The site on this target, a DUF721 domain-containing protein from an uncultured bacterium, mixes oily side chains with serines, asparagines and exposed backbone. A binder faces the problem of covering the former without stranding polar groups away from water.

Target sequence: MNFNLNLKKFSQNSEIIISSLIFSKLKNFLTLKNKPELFPYISSIKNNNWIVFIKTSKPIVNTELKLFYEEIVELIKEAFATFWIEYKEVKVMFK

Starting minibinder, 84 residues: DEDWEEVFKGFGLSEKESRVMKEFMDDLERGAGKASKRYRERFEELKRQLRRAEEQGDRRALYDIVADLVMLFMQVKRELEAQQ

Structure prediction before any mutation:
Amino acid sequence: MNFNLNLKKFSQNSEIIISSLIFSKLKNFLTLKNKPELFPYISSIKNNNWIVFIKTSKPIVNTELKLFYEEIVELIKEAFATFWIEYKEVKVMFK
Amino acid sequence: DEDWEEVFKGFGLSEKESRVMKEFMDDLERGAGKASKRYRERFEELKRQLRRAEEQGDRRALYDIVADLVMLFMQVKRELEAQQ
């Protein structure tokens, strides 16, 4: 049985797998930036055709996350690479 | 034991995505059982966490638990390859 092929199949057919990895990477990133207090306000992450929607419960948290925009794009690219997801351009939208 | 398709639908996943996640859980269960007792016990623990999160409607916990399941999947894969 080849779990590597199965994981790729699952990540290609289920949005929650990639969103969960992004969620985990974002949590670690904010801890590394000494901003762990922002993470509880992140309520959902959705991925649609390489546009990642990060929803928060407070507009001020959106503003704070935007300061890390390029770094957040990079961690999303790392998540896509983990699952061998091909992408042209990653965009992040804060809601 | 538990019908994972219904559990994931309870979190608001589509019927199609819930079927995919059920297949993911089934494959991981089989792999963990072949890999070691420790991996099987970890999977059982994550199943309990997932059922608890579903009962509480805790969407953020769902992300954490799925991330842990993916990590376990990769660990099981490495173990099975080493046993080859």

All structures and outcomes here are computed, and none is confirmed by experiment. Each variant is made from the template, the best design so far, and replaces it only by doing better. Residues belong to the binder unless marked as the target's.

## Variant 1

In helix 4, Arg59 grazes target Ile16 and Leu80 rests on target Phe3. With p.Arg59Glu and p.Leu80Lys, is the binder predicted to become less sticky?

Result: No, about equally sticky in the prediction. Glu59 has no steady partner, while Lys80 hydrogen-bonds to target Asn2. Asp64 loses its salt bridge to target Lys27, so gains and losses may cancel.

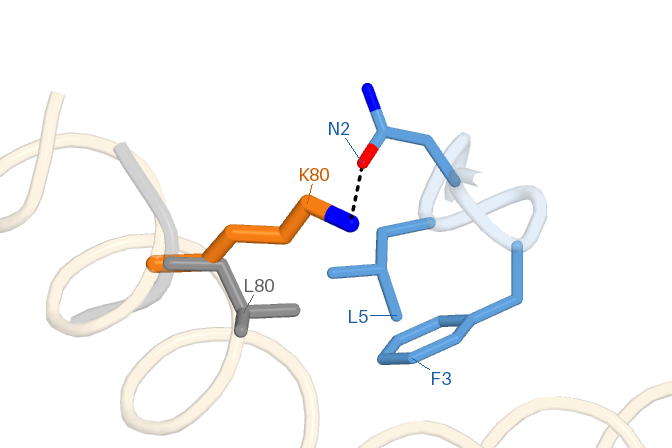
Here p.Leu80Lys (old side chain gray, new orange) appears with target Asn2, Phe3 and Leu5 (blue). Here and below, any dashes link polar atoms that lie close in one sampled model; the description keeps to bonds found in a majority of the models.

## Variant 2

Helix 4 sets Leu62 against target Ile16 and Ala67 against target Ser20. Do p.Leu62Glu and p.Ala67Asn reduce predicted affinity?

Result: Yes, predicted affinity falls sharply. No reliable arrangement emerges, leaving the new contacts unknown. Burying charge beside an isoleucine may be costly, but neither mutation is tested alone.

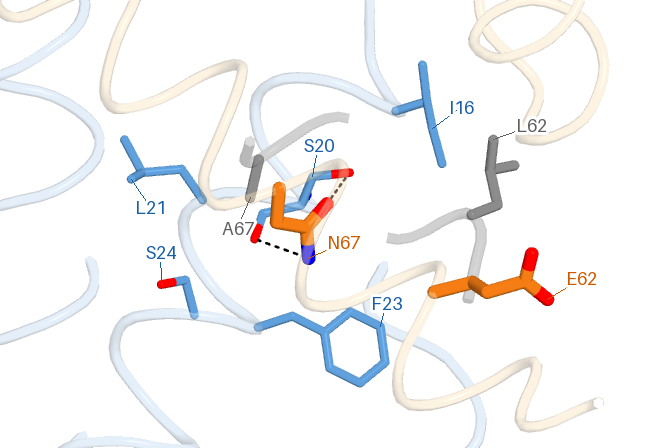
Mutations p.Ala67Asn and p.Leu62Glu appear with target Ile16 and Ser20.

## Variant 3

Glu17, in helix 2, hydrogen-bonds to the backbone of target Glu15 despite their like charges; Leu80 touches target Phe3. Which tag fits p.Glu17Arg with p.Leu80Met: better, worse or tie?

Result: Worse, as predicted binding goes. Met80 keeps its contact, but Arg17 only skims target Asn13, Ser14 and Glu15. The lost hydrogen bond probably outweighs any relief from repulsion.

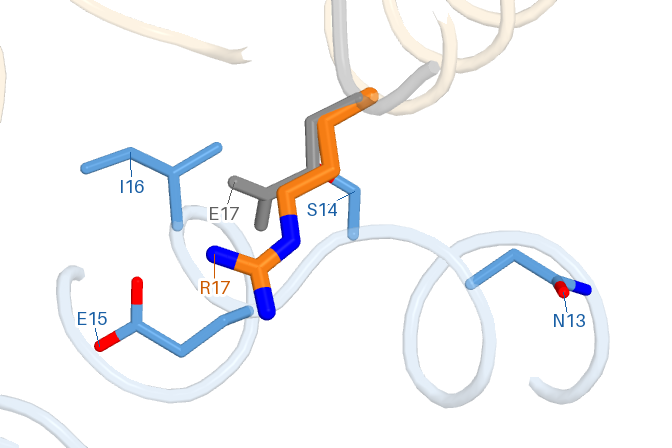
Mutation p.Glu17Arg appears with target Asn13, Ser14 and Glu15.

## Variant 4

Gly31, in helix 2, brushes target Phe3, where Leu80 also rests. Do p.Gly31Trp and p.Leu80Trp make the modelled binder less sticky?

Result: No, modelled stickiness is similar. Both rings meet target Phe3, and Trp31 reaches target Met1. This terminal stretch may be too mobile to reward bulk.

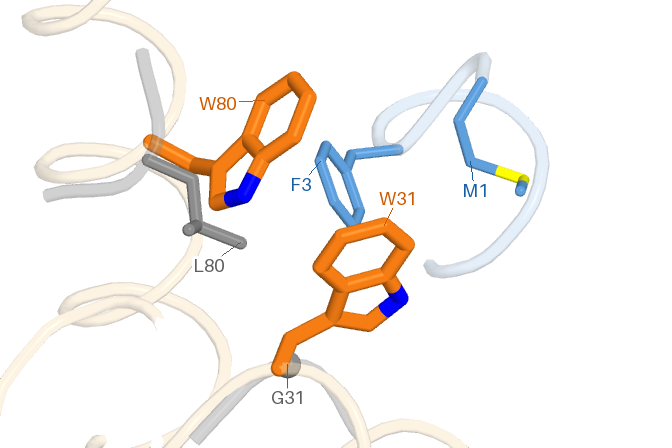
Mutations p.Leu80Trp and p.Gly31Trp appear with target Met1 and Phe3.

## Variant 5

In helix 2, Phe24 lies against target Phe10, while Arg30 lacks a steady partner. Do p.Phe24Asp and p.Arg30Lys reduce computed affinity?

Result: Yes, computed affinity drops greatly. Lys30 stays free and Asp24 still meets target Phe10, but Val20, Glu23 and Asp27 lose that ring. A carboxylate likely disrupts this hydrophobic cluster.

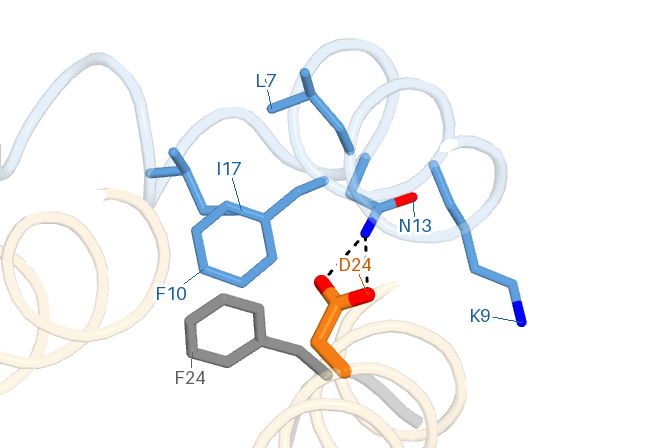
Mutation p.Phe24Asp appears with target Leu7, Phe10 and Ile17.

## Variant 6

In helix 4, Tyr63 contacts target Ile16, Ser19, Ser20, Phe23 and Ser44 and hydrogen-bonds to the backbone of target Ile45. Val66 touches target Ile17 and Ser20. Is p.Tyr63Ile with p.Val66Ala better, worse or a tie?

Result: Predicted to be far worse. Ile63 retains only target Ser20 and Phe23, and Ala66 scarcely reaches across. The smaller side chains probably leave gaps, and isoleucine cannot replace tyrosine's hydroxyl.

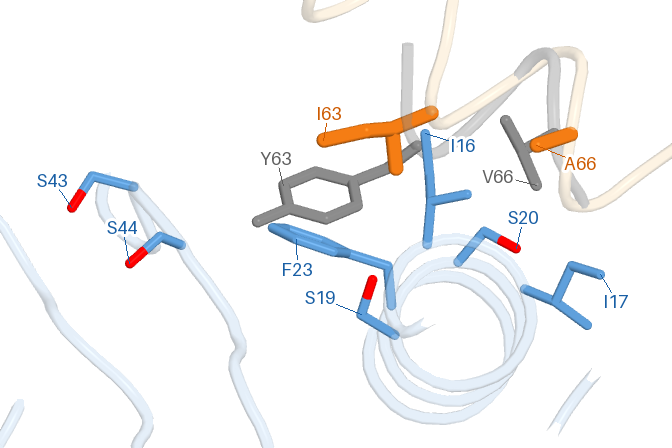
Mutations p.Tyr63Ile and p.Val66Ala appear with target Ile16, Ser20 and Phe23.

## Variant 7

In helix 4, Arg60 lies against target Phe23, Phe39 and Pro40 and hydrogen-bonds to the backbone of target Phe39 and Ile42. Lys77 grazes target Asn4. With p.Arg60Ser and p.Lys77Pro, does predicted stickiness fall?

Result: Yes, the binder is predicted to be less sticky. Ser60 merely brushes target Phe23, and Pro77 meets target Leu5. Lost hydrogen bonds, proline straining the helix, or both could be responsible.

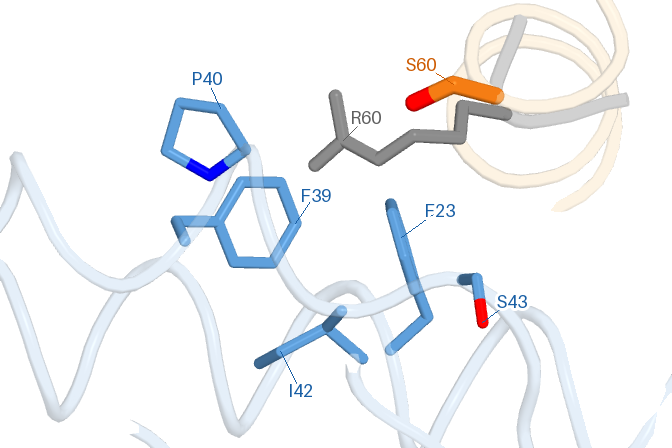
Mutation p.Arg60Ser appears with target Phe23, Phe39 and Ile42.

## Variant 8

Asp27, in helix 2, touches target Phe10, and Lys77 skims target Asn4. Do p.Asp27Glu and p.Lys77Ser reduce predicted affinity?

Result: No, they raise predicted affinity, and both enter the template. Glu27 contacts target Phe3 and Phe10 and hydrogen-bonds to target Asn6. Ser77 meets target Phe3 and hydrogen-bonds to target Asn4. Either may help by pairing with the loop's polar groups.

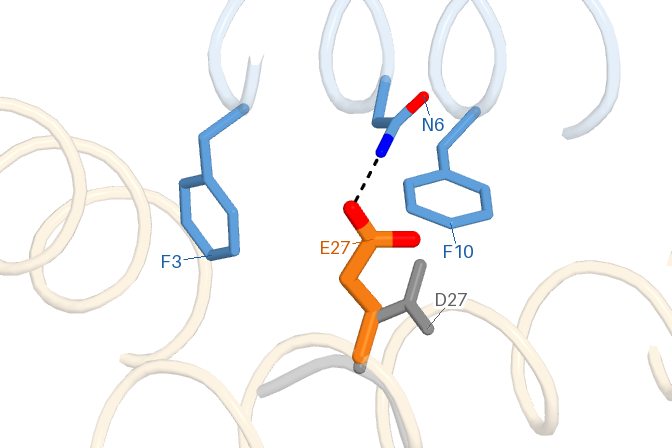
Mutation p.Asp27Glu appears with target Phe3, Asn6 and Phe10.

## Variant 9

Phe24 meets target Phe10, while Phe73, in helix 4, spans target Phe3, Leu7 and Phe10. Which tag suits p.Phe24Leu with p.Phe73Asn: better, worse or tie?

Result: Far worse in the prediction. Leu24 still touches target Phe10, but Asn73 only grazes target Asn6. Removing both rings probably leaves this oily patch poorly covered.

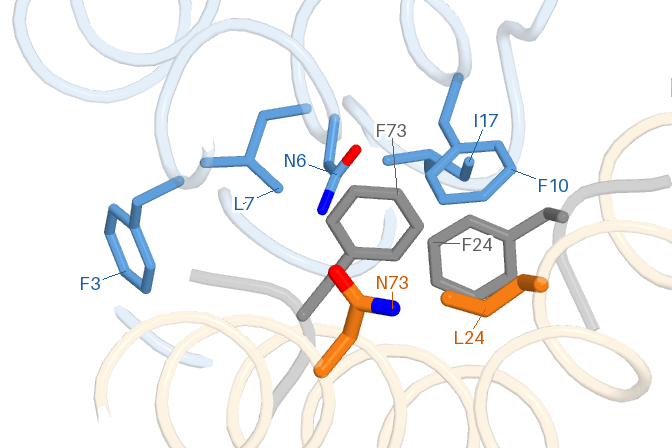
Mutations p.Phe73Asn and p.Phe24Leu appear with target Leu7 and Phe10.

## Variant 10

Val20, in helix 2, contacts target Phe10, Asn13 and Ser14; Ala67 faces target Ser20. Do p.Val20Ile and p.Ala67Tyr leave the modelled binder less sticky?

Result: No, it is modelled as stickier, and both join the template. Ile20 keeps only target Asn13, while Tyr67 reaches target Leu21 and Ser24. Val66 and Val70 regain target Ile17. The ring plausibly fills spare room, though Ile20 may contribute.

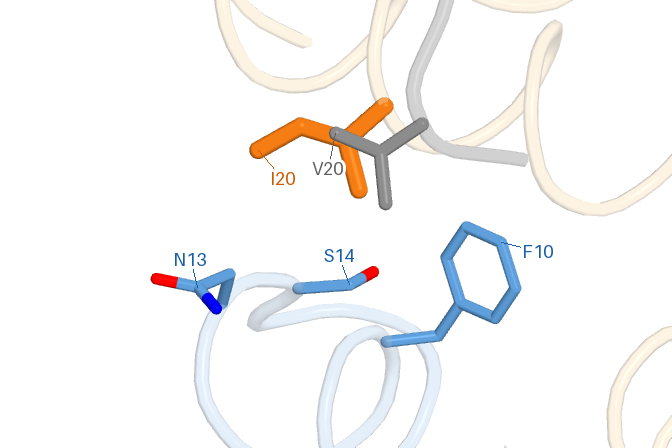
Mutation p.Val20Ile appears with target Phe10, Asn13 and Ser14.

## Variant 11

In helix 4, Asp64 brushes target Phe23, and Val70 nestles against target Leu7, Ile17 and Phe83. Do p.Asp64Ser and p.Val70Thr reduce expected affinity?

Result: No, expected affinity stays about level. Ser64 keeps the faint contact, and Thr70 retains only target Phe83. Threonine's valine-like shape may explain the tolerance.

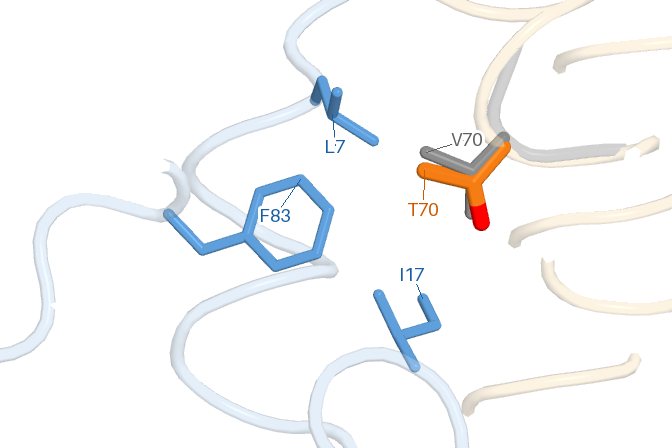
Mutation p.Val70Thr appears with target Leu7, Ile17 and Phe83.

## Variant 12

In helix 2, Glu23 touches target Phe10, and Glu27 now touches target Leu5 and Phe10. Is p.Glu23Asp with p.Glu27Asp better, worse or a tie?

Result: A predicted tie. Both aspartates reach target Phe10. Asp27 trades target Leu5 for a salt bridge with target Lys9, perhaps an even exchange.

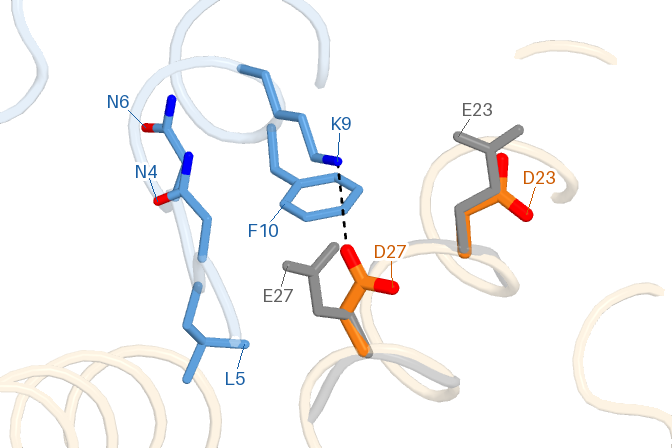
Mutations p.Glu27Asp and p.Glu23Asp appear with target Lys9 and Phe10.

## Variant 13

Glu54, in helix 3, has no lasting target contact; Arg60 bonds to the backbone of target Phe39 and Ile42. With p.Glu54Tyr and p.Arg60Gln, is the binder expected to be less sticky?

Result: Yes, expected stickiness falls. Tyr54 finds no partner, and Gln60 keeps both hydrogen bonds, though it loses packing against target Phe39. These contacts do not clearly explain the decline.

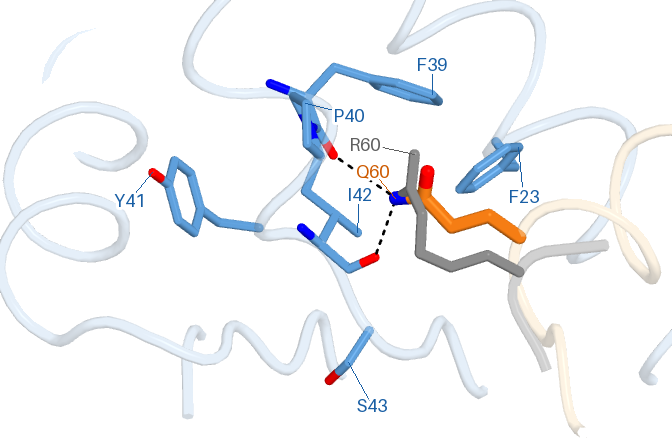
Mutation p.Arg60Gln appears with target Phe23, Phe39 and Ile42.

## Variant 14

Asp64 skims target Phe23, and Tyr67 covers target Leu21 and Ser24. Do p.Asp64Ala and p.Tyr67Ala reduce computed affinity?

Result: Yes, computed affinity declines. Ala64 remains marginal, and Ala67 reaches only target Ser20. Since variant 11 tolerates replacing Asp64, the missing ring is the likelier cause.

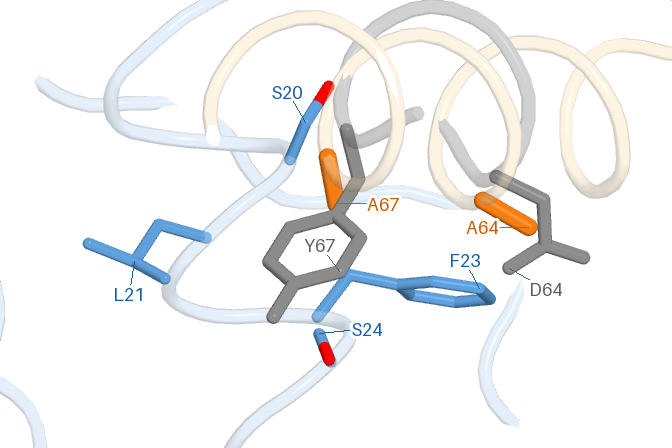
Mutations p.Tyr67Ala and p.Asp64Ala appear with target Leu21, Phe23 and Ser24.

## Variant 15

Arg59 grazes target Ile16 and Ser43, while Arg60 engages target Phe23, Phe39, Pro40 and Ile42. Which tag fits p.Arg59Met with p.Arg60Gln: better, worse or tie?

Result: A computed tie. Met59 brushes target Ser43, and Gln60 preserves both backbone hydrogen bonds. Positive charge at 60 thus seems dispensable; the difference from variant 13 may come from Tyr54 hurting or Met59 compensating.

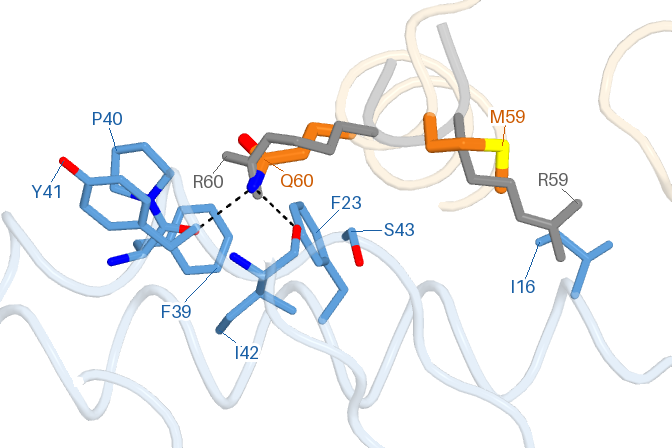
Mutations p.Arg60Gln and p.Arg59Met appear with target Phe39, Ile42 and Ser43.

## Variant 16

Phe24 now contacts target Phe10 and Ile17, and Arg30 leans on target Phe3. Do p.Phe24Leu and p.Arg30His make the predicted binder less sticky?

Result: Yes, far less sticky in the prediction. Leu24 keeps only target Phe10, and His30 has no steady contact. Alongside variants 5 and 9, this suggests position 24 needs the ring's reach, although it never changes alone.

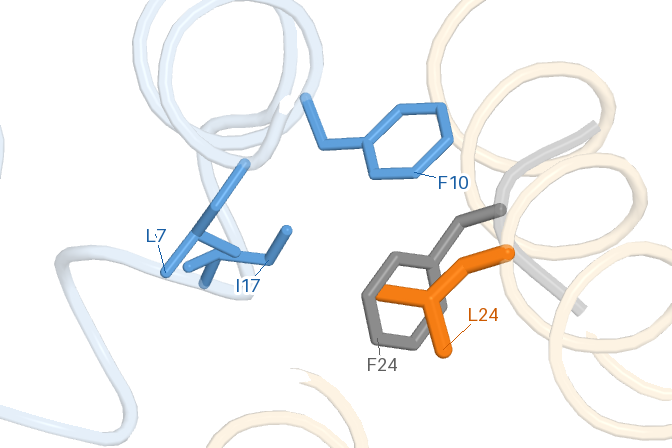
Mutation p.Phe24Leu appears with target Leu7, Phe10 and Ile17.

## Variant 17

Glu17 hydrogen-bonds to target Ser14 and the backbone of target Glu15 and Ile16. Lys34, also in helix 2, touches target Phe3. Do p.Glu17Arg and p.Lys34Ser reduce predicted affinity?

Result: Yes, predicted affinity drops. Arg17 loses those bonds, and Ser34 only skims target Met1. Glutamate probably caps the start of a target helix by accepting backbone hydrogen bonds, which arginine's side chain cannot do.

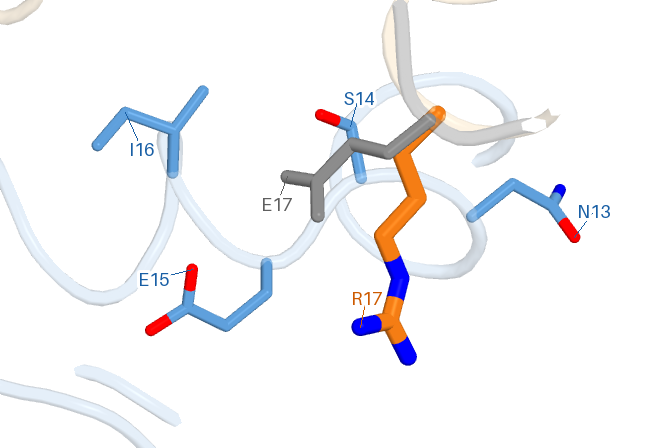
Mutation p.Glu17Arg appears with target Ser14, Glu15 and Ile16.

## What the target favors

The best design is variant 10, carrying p.Val20Ile, p.Asp27Glu, p.Ala67Tyr and p.Lys77Ser. It is predicted to be far better than the start, with a confidently modelled interface.

Final sequence: DEDWEEVFKGFGLSEKESRIMKEFMDELERGAGKASKRYRERFEELKRQLRRAEEQGDRRALYDIVYDLVMLFMQVSRELEAQQ

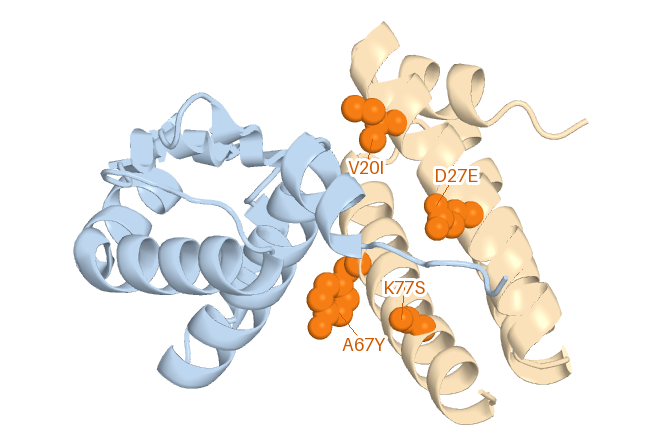
The final complex shows the target in pale blue and the binder in pale orange, with changed side chains as orange spheres.

Because mutations come in pairs, individual roles remain inferences. The predictions favor an aromatic core: Phe24 and Phe73 around target Phe10, Tyr63 across target Ile16 and Phe23, and Tyr67 against target Leu21, supported by hydrophobic Leu62 and Val66. They also favor polar partners for exposed target backbone, namely an acceptor such as glutamate at 17 and a long donor at 60, arginine or in some settings glutamine. Positions 23, 27, 59, 64 and 80 appear more forgiving, and 70 accepts threonine.

The predictions disfavor shrinking the core side chains or making them polar, shortening position 60 to serine alongside a helix proline, and placing arginine at 17 merely because a target acid lies nearby. Added bulk around target Phe3 brings no predicted gain.